The target was a single-stranded DNA-binding protein, a type of protein that coats and protects exposed DNA strands. The site lay mostly on its beta strands and took in a few residues of the adjoining loops.

Target sequence: MIKLQVIGNLGRDCTVNNVNGRTVINFSVAHTERYRDSTTGEMKPRTTWVECAYWTDKTAIAPYLKKGSLVYAEGNPDTRTYQTQDGNNKTSLTLRIQNVQLLGSRNNAENAGDGNSTGNNDASMNTQTHSSSTDEGADDLPF

The starting design was a 64-residue minibinder with three helices: SDEEIRELGESYAEFYADYFAENGREALEAVKEFLKTQFEDVLDDEEFDTFWSVFEDALDALLS

Predicted structure:
Amino acid sequence: MIKLQVIGNLGRDCTVNNVNGRTVINFSVAHTERYRDSTTGEMKPRTTWVECAYWTDKTAIAPYLKKGSLVYAEGNPDTRTYQTQDGNNKTSLTLRIQNVQLLGSRNNAENAGDGNSTGNNDASMNTQTHSSSTDEGADDLPF
Amino acid sequence: SDEEIRELGESYAEFYADYFAENGREALEAVKEFLKTQFEDVLDDEEFDTFWSVFEDALDALLS
Repeated sequence: MIKLQVIGNLGRDCTVNNVNGRTVINFSVAHTERYRDSTTGEMKPRTTWVECAYWTDKTAIAPYLKKGSLVYAEGNPDTRTYQTQDGNNKTSLTLRIQNVQLLGSRNNAENAGDGNSTGNNDASMNTQTHSSSTDEGADDLPF
Repeated sequence: SDEEIRELGESYAEFYADYFAENGREALEAVKEFLKTQFEDVLDDEEFDTFWSVFEDALDALLS
């Protein structure tokens, strides 16, 4: 079993489709990391795009999966590499969602308790506590 | 049903249109392989071929 977990922001609104009695929600998640280049010592960003497919009957989350939404997503990854006409190699990363949670990038202060109100989401959505541990100057999330 | 499969193809074309506009049509085979794997338990081979045909046609219209 291989499981991938990602936290990031949606690049666009999700889509919802029904086929053969199944429902799928598609969305793209961007995760940006900063790393120090070992040669130059310069901090550089690295953005990873994860194309998500969430096969679920529970579409109540879909209105909240909008451009810029902060989510936690986990599931089964698949990667493919392809070459552009420019000769560049690119990698596509997809994720078949097993669990997705809204992390509430702008509604953090409104949540009371630790995530008991939305049975479709885990507790991390209700509490986004930033302590002084973010003093490294790294952006928490792209948006 | 055939209608659902065609709607799926059109919807996926709209979803991927920005991706292909940015990355070029070279990604088509990689995306086809991903989607074939994703739909393995949902679409049979004929349904997937229909889906892909609709997807390509809609994508071409969106990117042209």

All structures and binding effects described here were computed, and none was measured. Each mutant was made from, and compared with, the best design up to that point, called the reference.

L43F changed a leucine in the binder's loop between helices 2 and 3, which only grazed target V19 and N20. The edit was predicted to be damaging, and the starting design remained the reference. The mutant could not be placed reliably on the target. The ring may have been too bulky for the loop, though such faint original contacts offered little explanation.

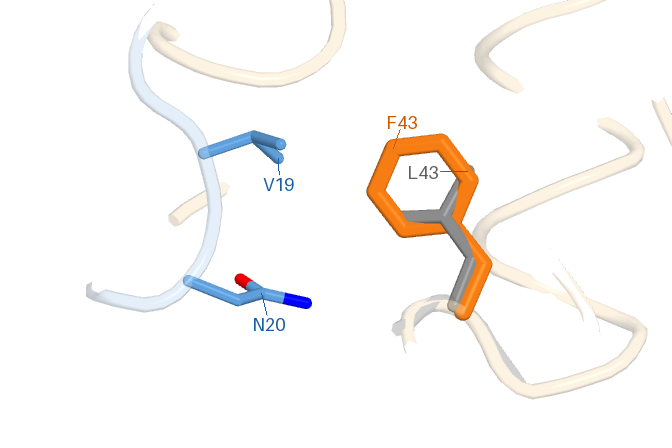
L43F laid onto the earlier design's pose near target V19 and N20, with the old side chain gray, the new one orange and target residues blue. These views use one predicted model apiece and draw its polar contacts as dashes; only those that persist from model to model count as bonds in the text.

A30F replaced an alanine in binder helix 2 that rested against target Y82. The mutant scored far above the starting design and became the reference. F30 kept Y82 and also reached target E51, R80, S92 and T94, so the ring probably covered a stretch of strand surface that a methyl group had left open. Contacts shifted elsewhere too. Binder S11 and Y12 picked up target T15, and binder F15 met target C14, while binder E4 let go of target V19 and N20, and binder E33 stopped packing against target R80.

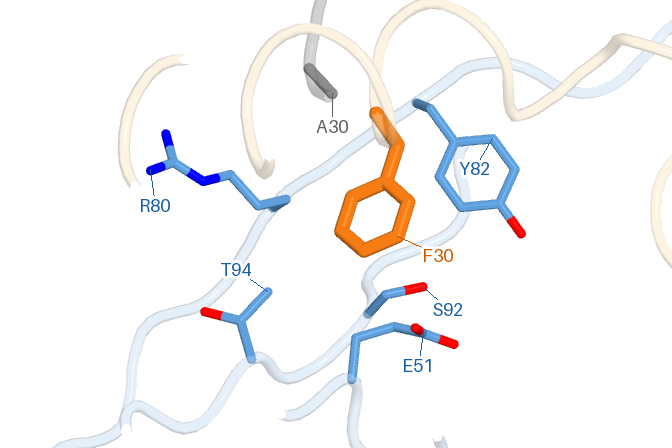
A30F with target E51, R80, Y82, S92 and T94.

F15Y added a hydroxyl to a ring in binder helix 1 that lay against target R12, C14, T15 and N26. This was predicted to be advantageous, and Y15 was carried forward. The tyrosine kept all that packing and formed hydrogen bonds with target R12 and the backbone of target F27. Binder Y16 also settled against target E51, and binder V42 against target R22. Tyrosine likely suited this polar patch because it offered the same flat surface along with a group able to pair with exposed backbone.

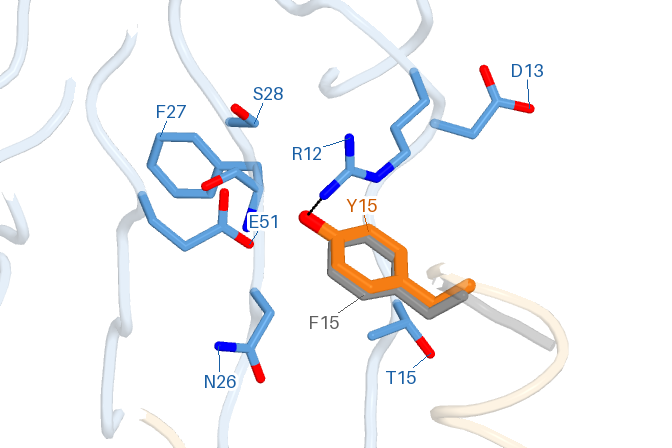
F15Y among target R12, T15, N26, F27 and S28.

Y15Q+Y19Q exchanged two helix 1 tyrosines for glutamine. Binder Y15 held the packing and hydrogen bonds just described, whereas binder Y19 merely brushed target R12. The pair scored far below the reference and was dropped. No dependable binding mode emerged. Glutamine can form hydrogen bonds but lacks a broad, rigid face, so losing the Y15 ring was a plausible cause, although the two edits were not separated.

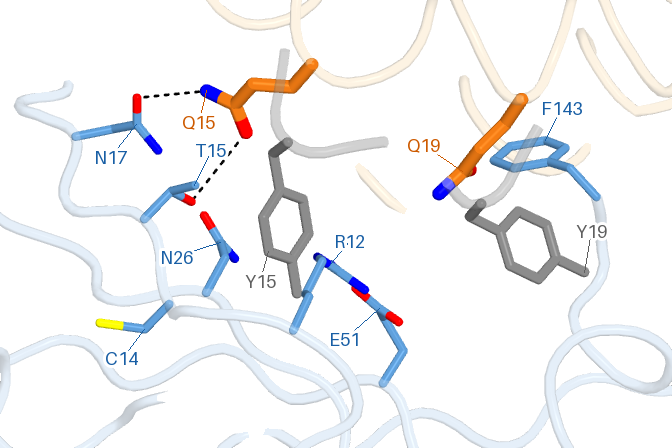
Y15Q+Y19Q with target residues including R12, C14, T15, N26 and E51.

Y16N+L43F altered binder Y16, which packed against target R12 and E51 and hydrogen-bonded to the latter, and binder L43, which by now leaned on target V19. The combination was predicted to be severely damaging and was discarded. Its position on the target was uncertain. Asparagine may have been too short to cover E51, but L43F had already hurt the starting design on its own, so the share due to Y16N was unknown.

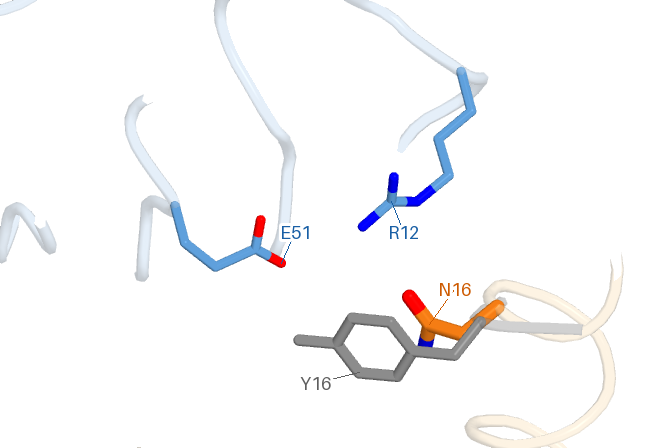
Y16N laid onto the earlier design's pose beside target R12 and E51.

Y16W+F20I+N23E made three changes in binder helix 1. Y16 touched target R12 and E51, while neither F20 nor N23 had a lasting contact with the target. The mutant scored above the reference and replaced it, with all three edits retained. W16 still packed against E51 but lost the hydrogen bond and the R12 contact. I20 stayed out of the interface, and E23 formed a salt bridge with target K90. Binder Y15 also gained packing against target F27, and binder Q38 against target V24. The new charge pair and the larger ring were both reasonable sources of the gain, but neither was tested alone.

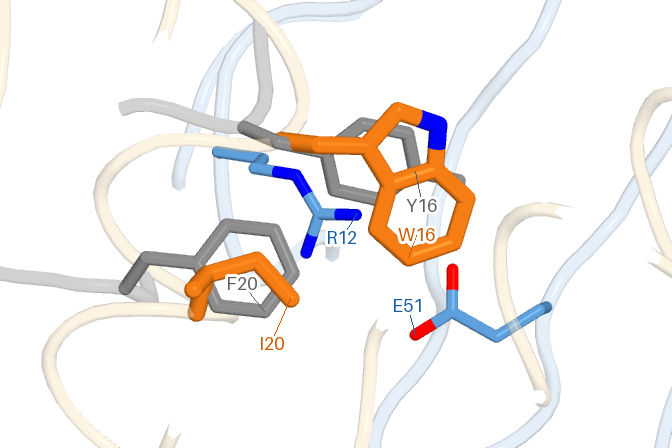
Y16W and F20I, with target R12 and E51.

K36R swapped one positive side chain for another at a binder helix 2 position with no persistent target contact. The edit was predicted to be tolerated, with essentially no change, and the reference kept its lysine. Arginine found no partner on the target either, which probably explained why the swap mattered so little.

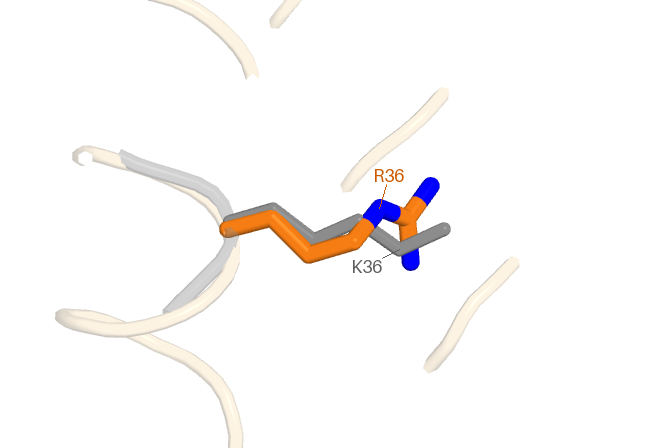
K36R, with no target residue near enough to be drawn.

L8Q put a polar side chain in place of a binder helix 1 leucine that sat against target N17 and V19. It scored far below the reference, and leucine stayed. Q8 still touched both residues and even added a hydrogen bond to the backbone of target N18, so the contacts alone did not account for the drop. One possibility was that the new bond did not repay the cost of taking an amide out of water and setting it against a nonpolar valine.

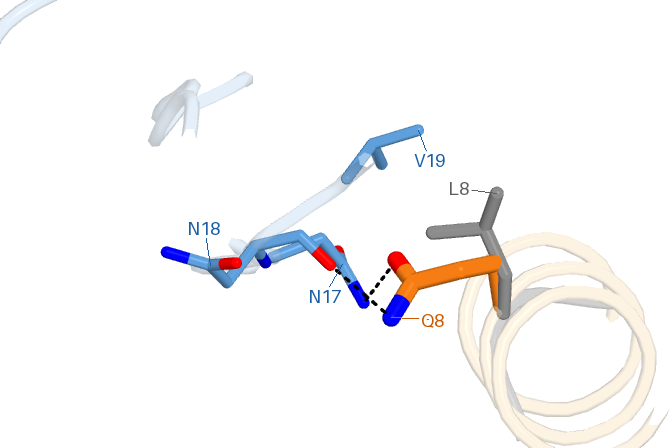
L8Q beside target N17, N18 and V19.

F30V shrank the binder helix 2 residue that spanned target E51, R80, Y82, S92 and T94. The change was predicted to be strongly damaging and was not kept. Valine reached only R80 and Y82, and in helix 1 the contacts of binder Y12 with target T15 and binder Y15 with target C14 disappeared. Both alanine and valine had now fared much worse than phenylalanine here, suggesting that the position needed the reach of a large side chain and that being nonpolar was not enough.

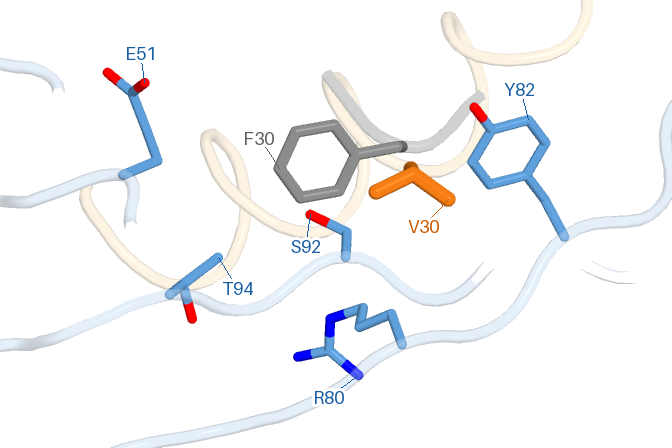
F30V with target E51, R80, Y82, S92 and T94.

E26G+E33D changed two glutamates in binder helix 2. E26 lay along target Y82, T84 and Q85, and E33 was only just in contact with target R80. The mutant scored about level with the reference, which was left as it was. G26 did no more than skim target Y82 and Q83, while D33 packed against R80 and formed a salt bridge with it. A loss at one position may have offset a gain at the other, or both may have mattered little.

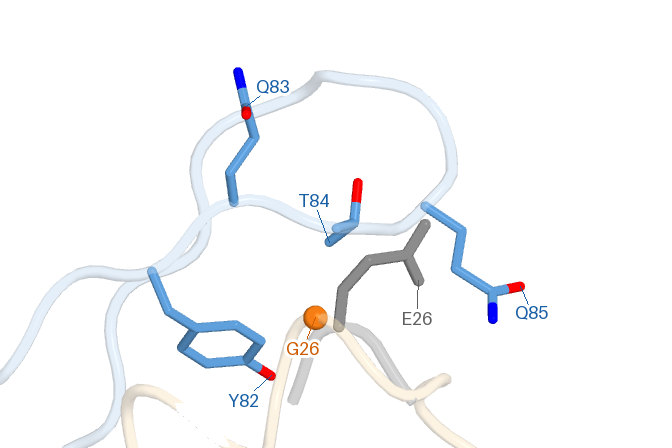
E26G near target Y82, Q83, T84 and Q85.

E26P+F39V again removed binder E26 from target Y82, T84 and Q85, and also replaced binder F39, a helix 2 residue packed against target V19 and W55. Together the edits were predicted to be highly damaging, and neither was adopted. P26 touched only T84, and V39 only W55. Binder S1 and E4 gained contacts around target V19 and N20, but binder Y12, Y15 and F30 lost target N17, C14 and E51, respectively. Proline can disturb a helix and valine covers less surface than phenylalanine, so this mutant alone could not show which was responsible.

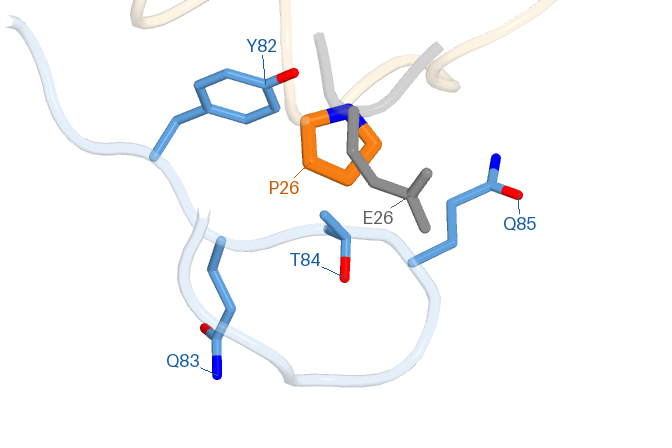
E26P near target Y82, Q83, T84 and Q85.

F39V was then made by itself, removing the binder ring that touched target V19 and W55. It too scored far below the reference, so F39 was retained. Valine again held W55 but lost V19, and binder Y15 and F30 again lost target C14 and E51. Binder Y12 traded target T15 for V24, and binder E4 moved onto target V19 and N20. The ring probably filled the space between two nonpolar target residues and helped seat the rest of the binder. This edit was enough to cause a large drop without the proline.

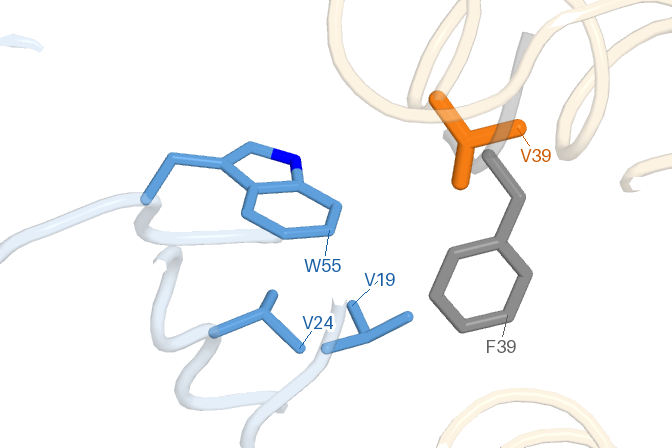
F39V with target V19, V24 and W55.

Y12K replaced a binder helix 1 tyrosine that covered target T15, N17 and N26 and hydrogen-bonded to N26. The prediction was heavily damaging, and the reference stood. The mutant had no well-defined placement. A flexible, charged lysine was probably a poor substitute for a flat ring lying across neutral polar side chains.

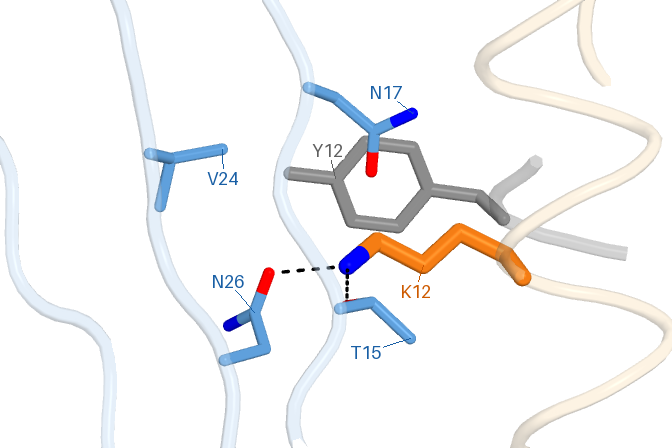
Y12K with target T15, N17, V24 and N26.

Y15K+V42F altered both ends of the interface along helix 1. Binder Y15 packed against target R12, C14, T15, N26 and F27, with hydrogen bonds to R12 and the backbone of F27 and S28. Binder V42, in the loop, touched target V19, R22 and W55 and bonded through its backbone to target N20. The mutant scored far below the reference and was set aside. It could not be positioned with confidence. Lysine would have removed the ring and put a positive charge near R12, and phenylalanine may have crowded the loop, but their effects could not be told apart.

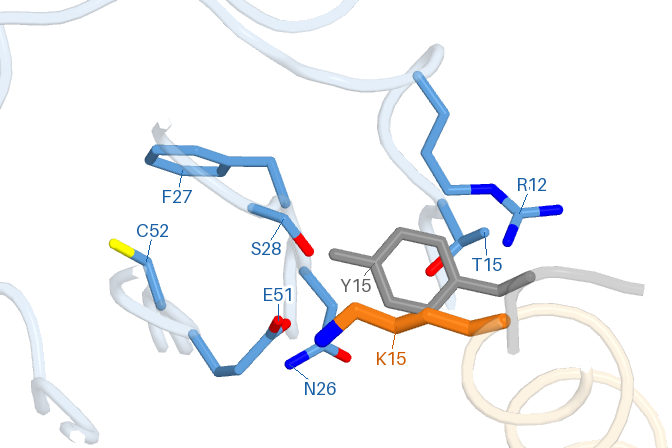
Y15K among target R12, T15, N26, F27 and S28.

T37W+Q38F introduced two aromatic residues into binder helix 2. T37 hydrogen-bonded to target R80, while Q38 packed against target V24, A53 and W55 and hydrogen-bonded to target N26. These edits were predicted to be very damaging and went no further. No trustworthy complex was obtained. Unlike the alanine at position 30, these residues already had polar partners, and large rings may have broken those bonds or overfilled the space.

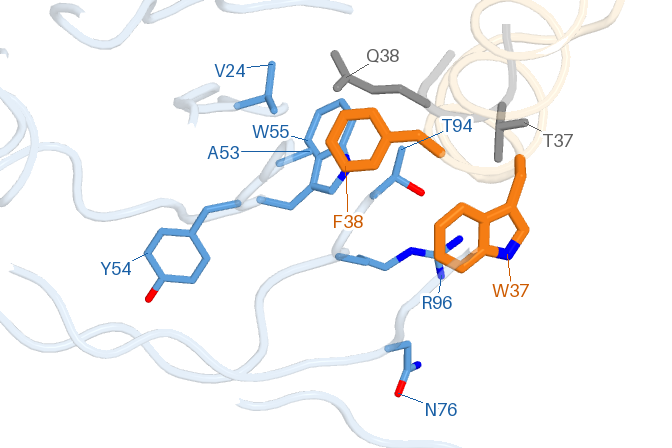
T37W+Q38F with target residues including V24, A53, W55 and T94.

E4M+S53R changed binder E4 in helix 1 and binder S53 in helix 3, neither of which consistently touched the target in the reference. The pair was predicted to be advantageous, and the mutant became the reference. M4 packed against target V19, while R53 remained clear of the target. Extra nonpolar cover for V19 was the more visible explanation, but an indirect effect of R53 on the binder's helix or charge could not be excluded.

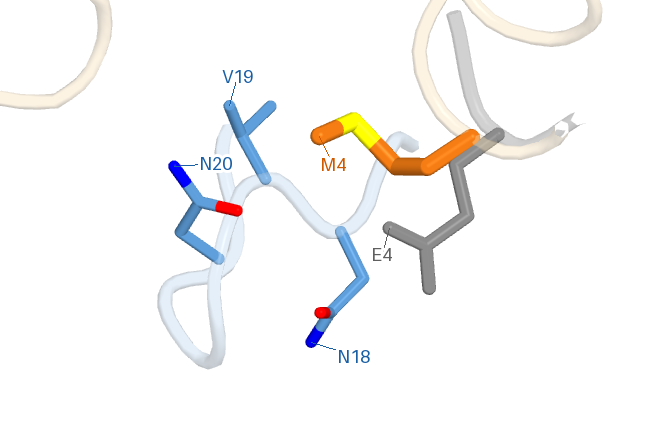
E4M beside target N18, V19 and N20.

Y12H+F39I+V42T changed three binder contact residues. Y12 lay on target T15, N17 and N26, F39 on target V19 and W55, and V42 on target V19, R22 and W55. The mutant scored far below the reference, and none of its edits was kept. How it would sit on the target was left unresolved. Smaller side chains at 12 and 39 and a more polar one at 42 may each have weakened the packing, in line with the earlier results for Y12K and F39V, but no single cause was established.

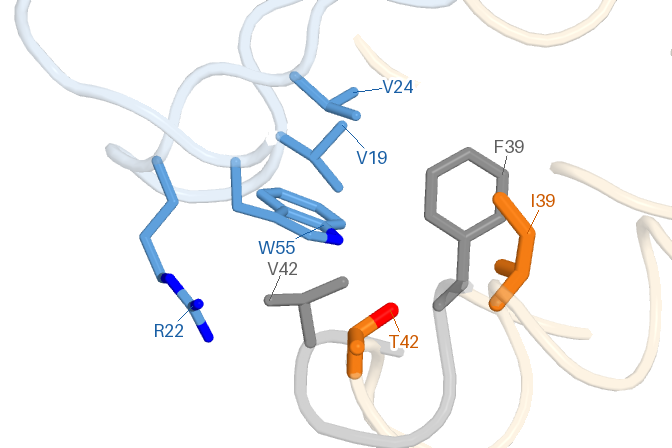
F39I and V42T laid onto the earlier design's pose, with target V19, R22, V24 and W55.

The best design overall carried E4M+F15Y+Y16W+F20I+N23E+A30F+S53R. It scored far above the starting design, and its interface was predicted with confidence.

Its sequence was: SDEMIRELGESYAEYWADYIAEEGREALEFVKEFLKTQFEDVLDDEEFDTFWRVFEDALDALLS

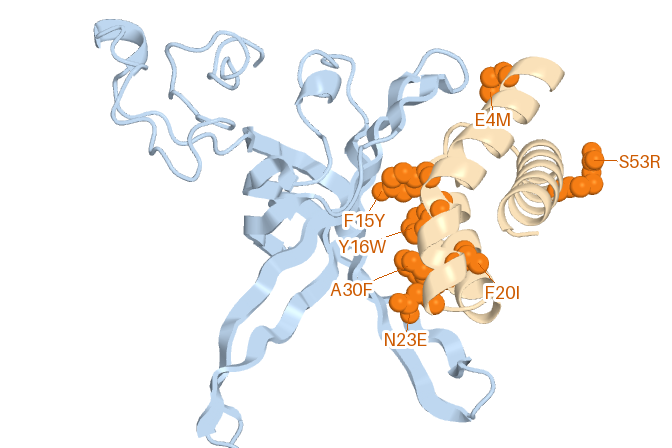
The final complex, with the target pale blue, the binder pale orange and side chains that differ from the start as orange spheres.

Taken together, the predictions favored a binder that laid aromatic rings across the target's strands. Single edits supported phenylalanine at binder position 30, over target E51, R80, Y82, S92 and T94, and at 39, against target V19 and W55. They also supported tyrosine at 12 and 15, where packing and hydrogen bonding together suited the polar surface around target R12, T15, N26 and F27. Target V19 appeared to prefer nonpolar neighbors, most clearly binder L8 and F39, joined in the best design by M4, V42 and L43.

Evidence for binder W16 against target E51, E23 opposite target K90, and the polar T37 and Q38 came only from combined edits and was less firm. The predictions argued against shrinking the key rings, replacing them with lysine or glutamine, making position 8 polar, and adding bulk at 43 or at 37 and 38 together.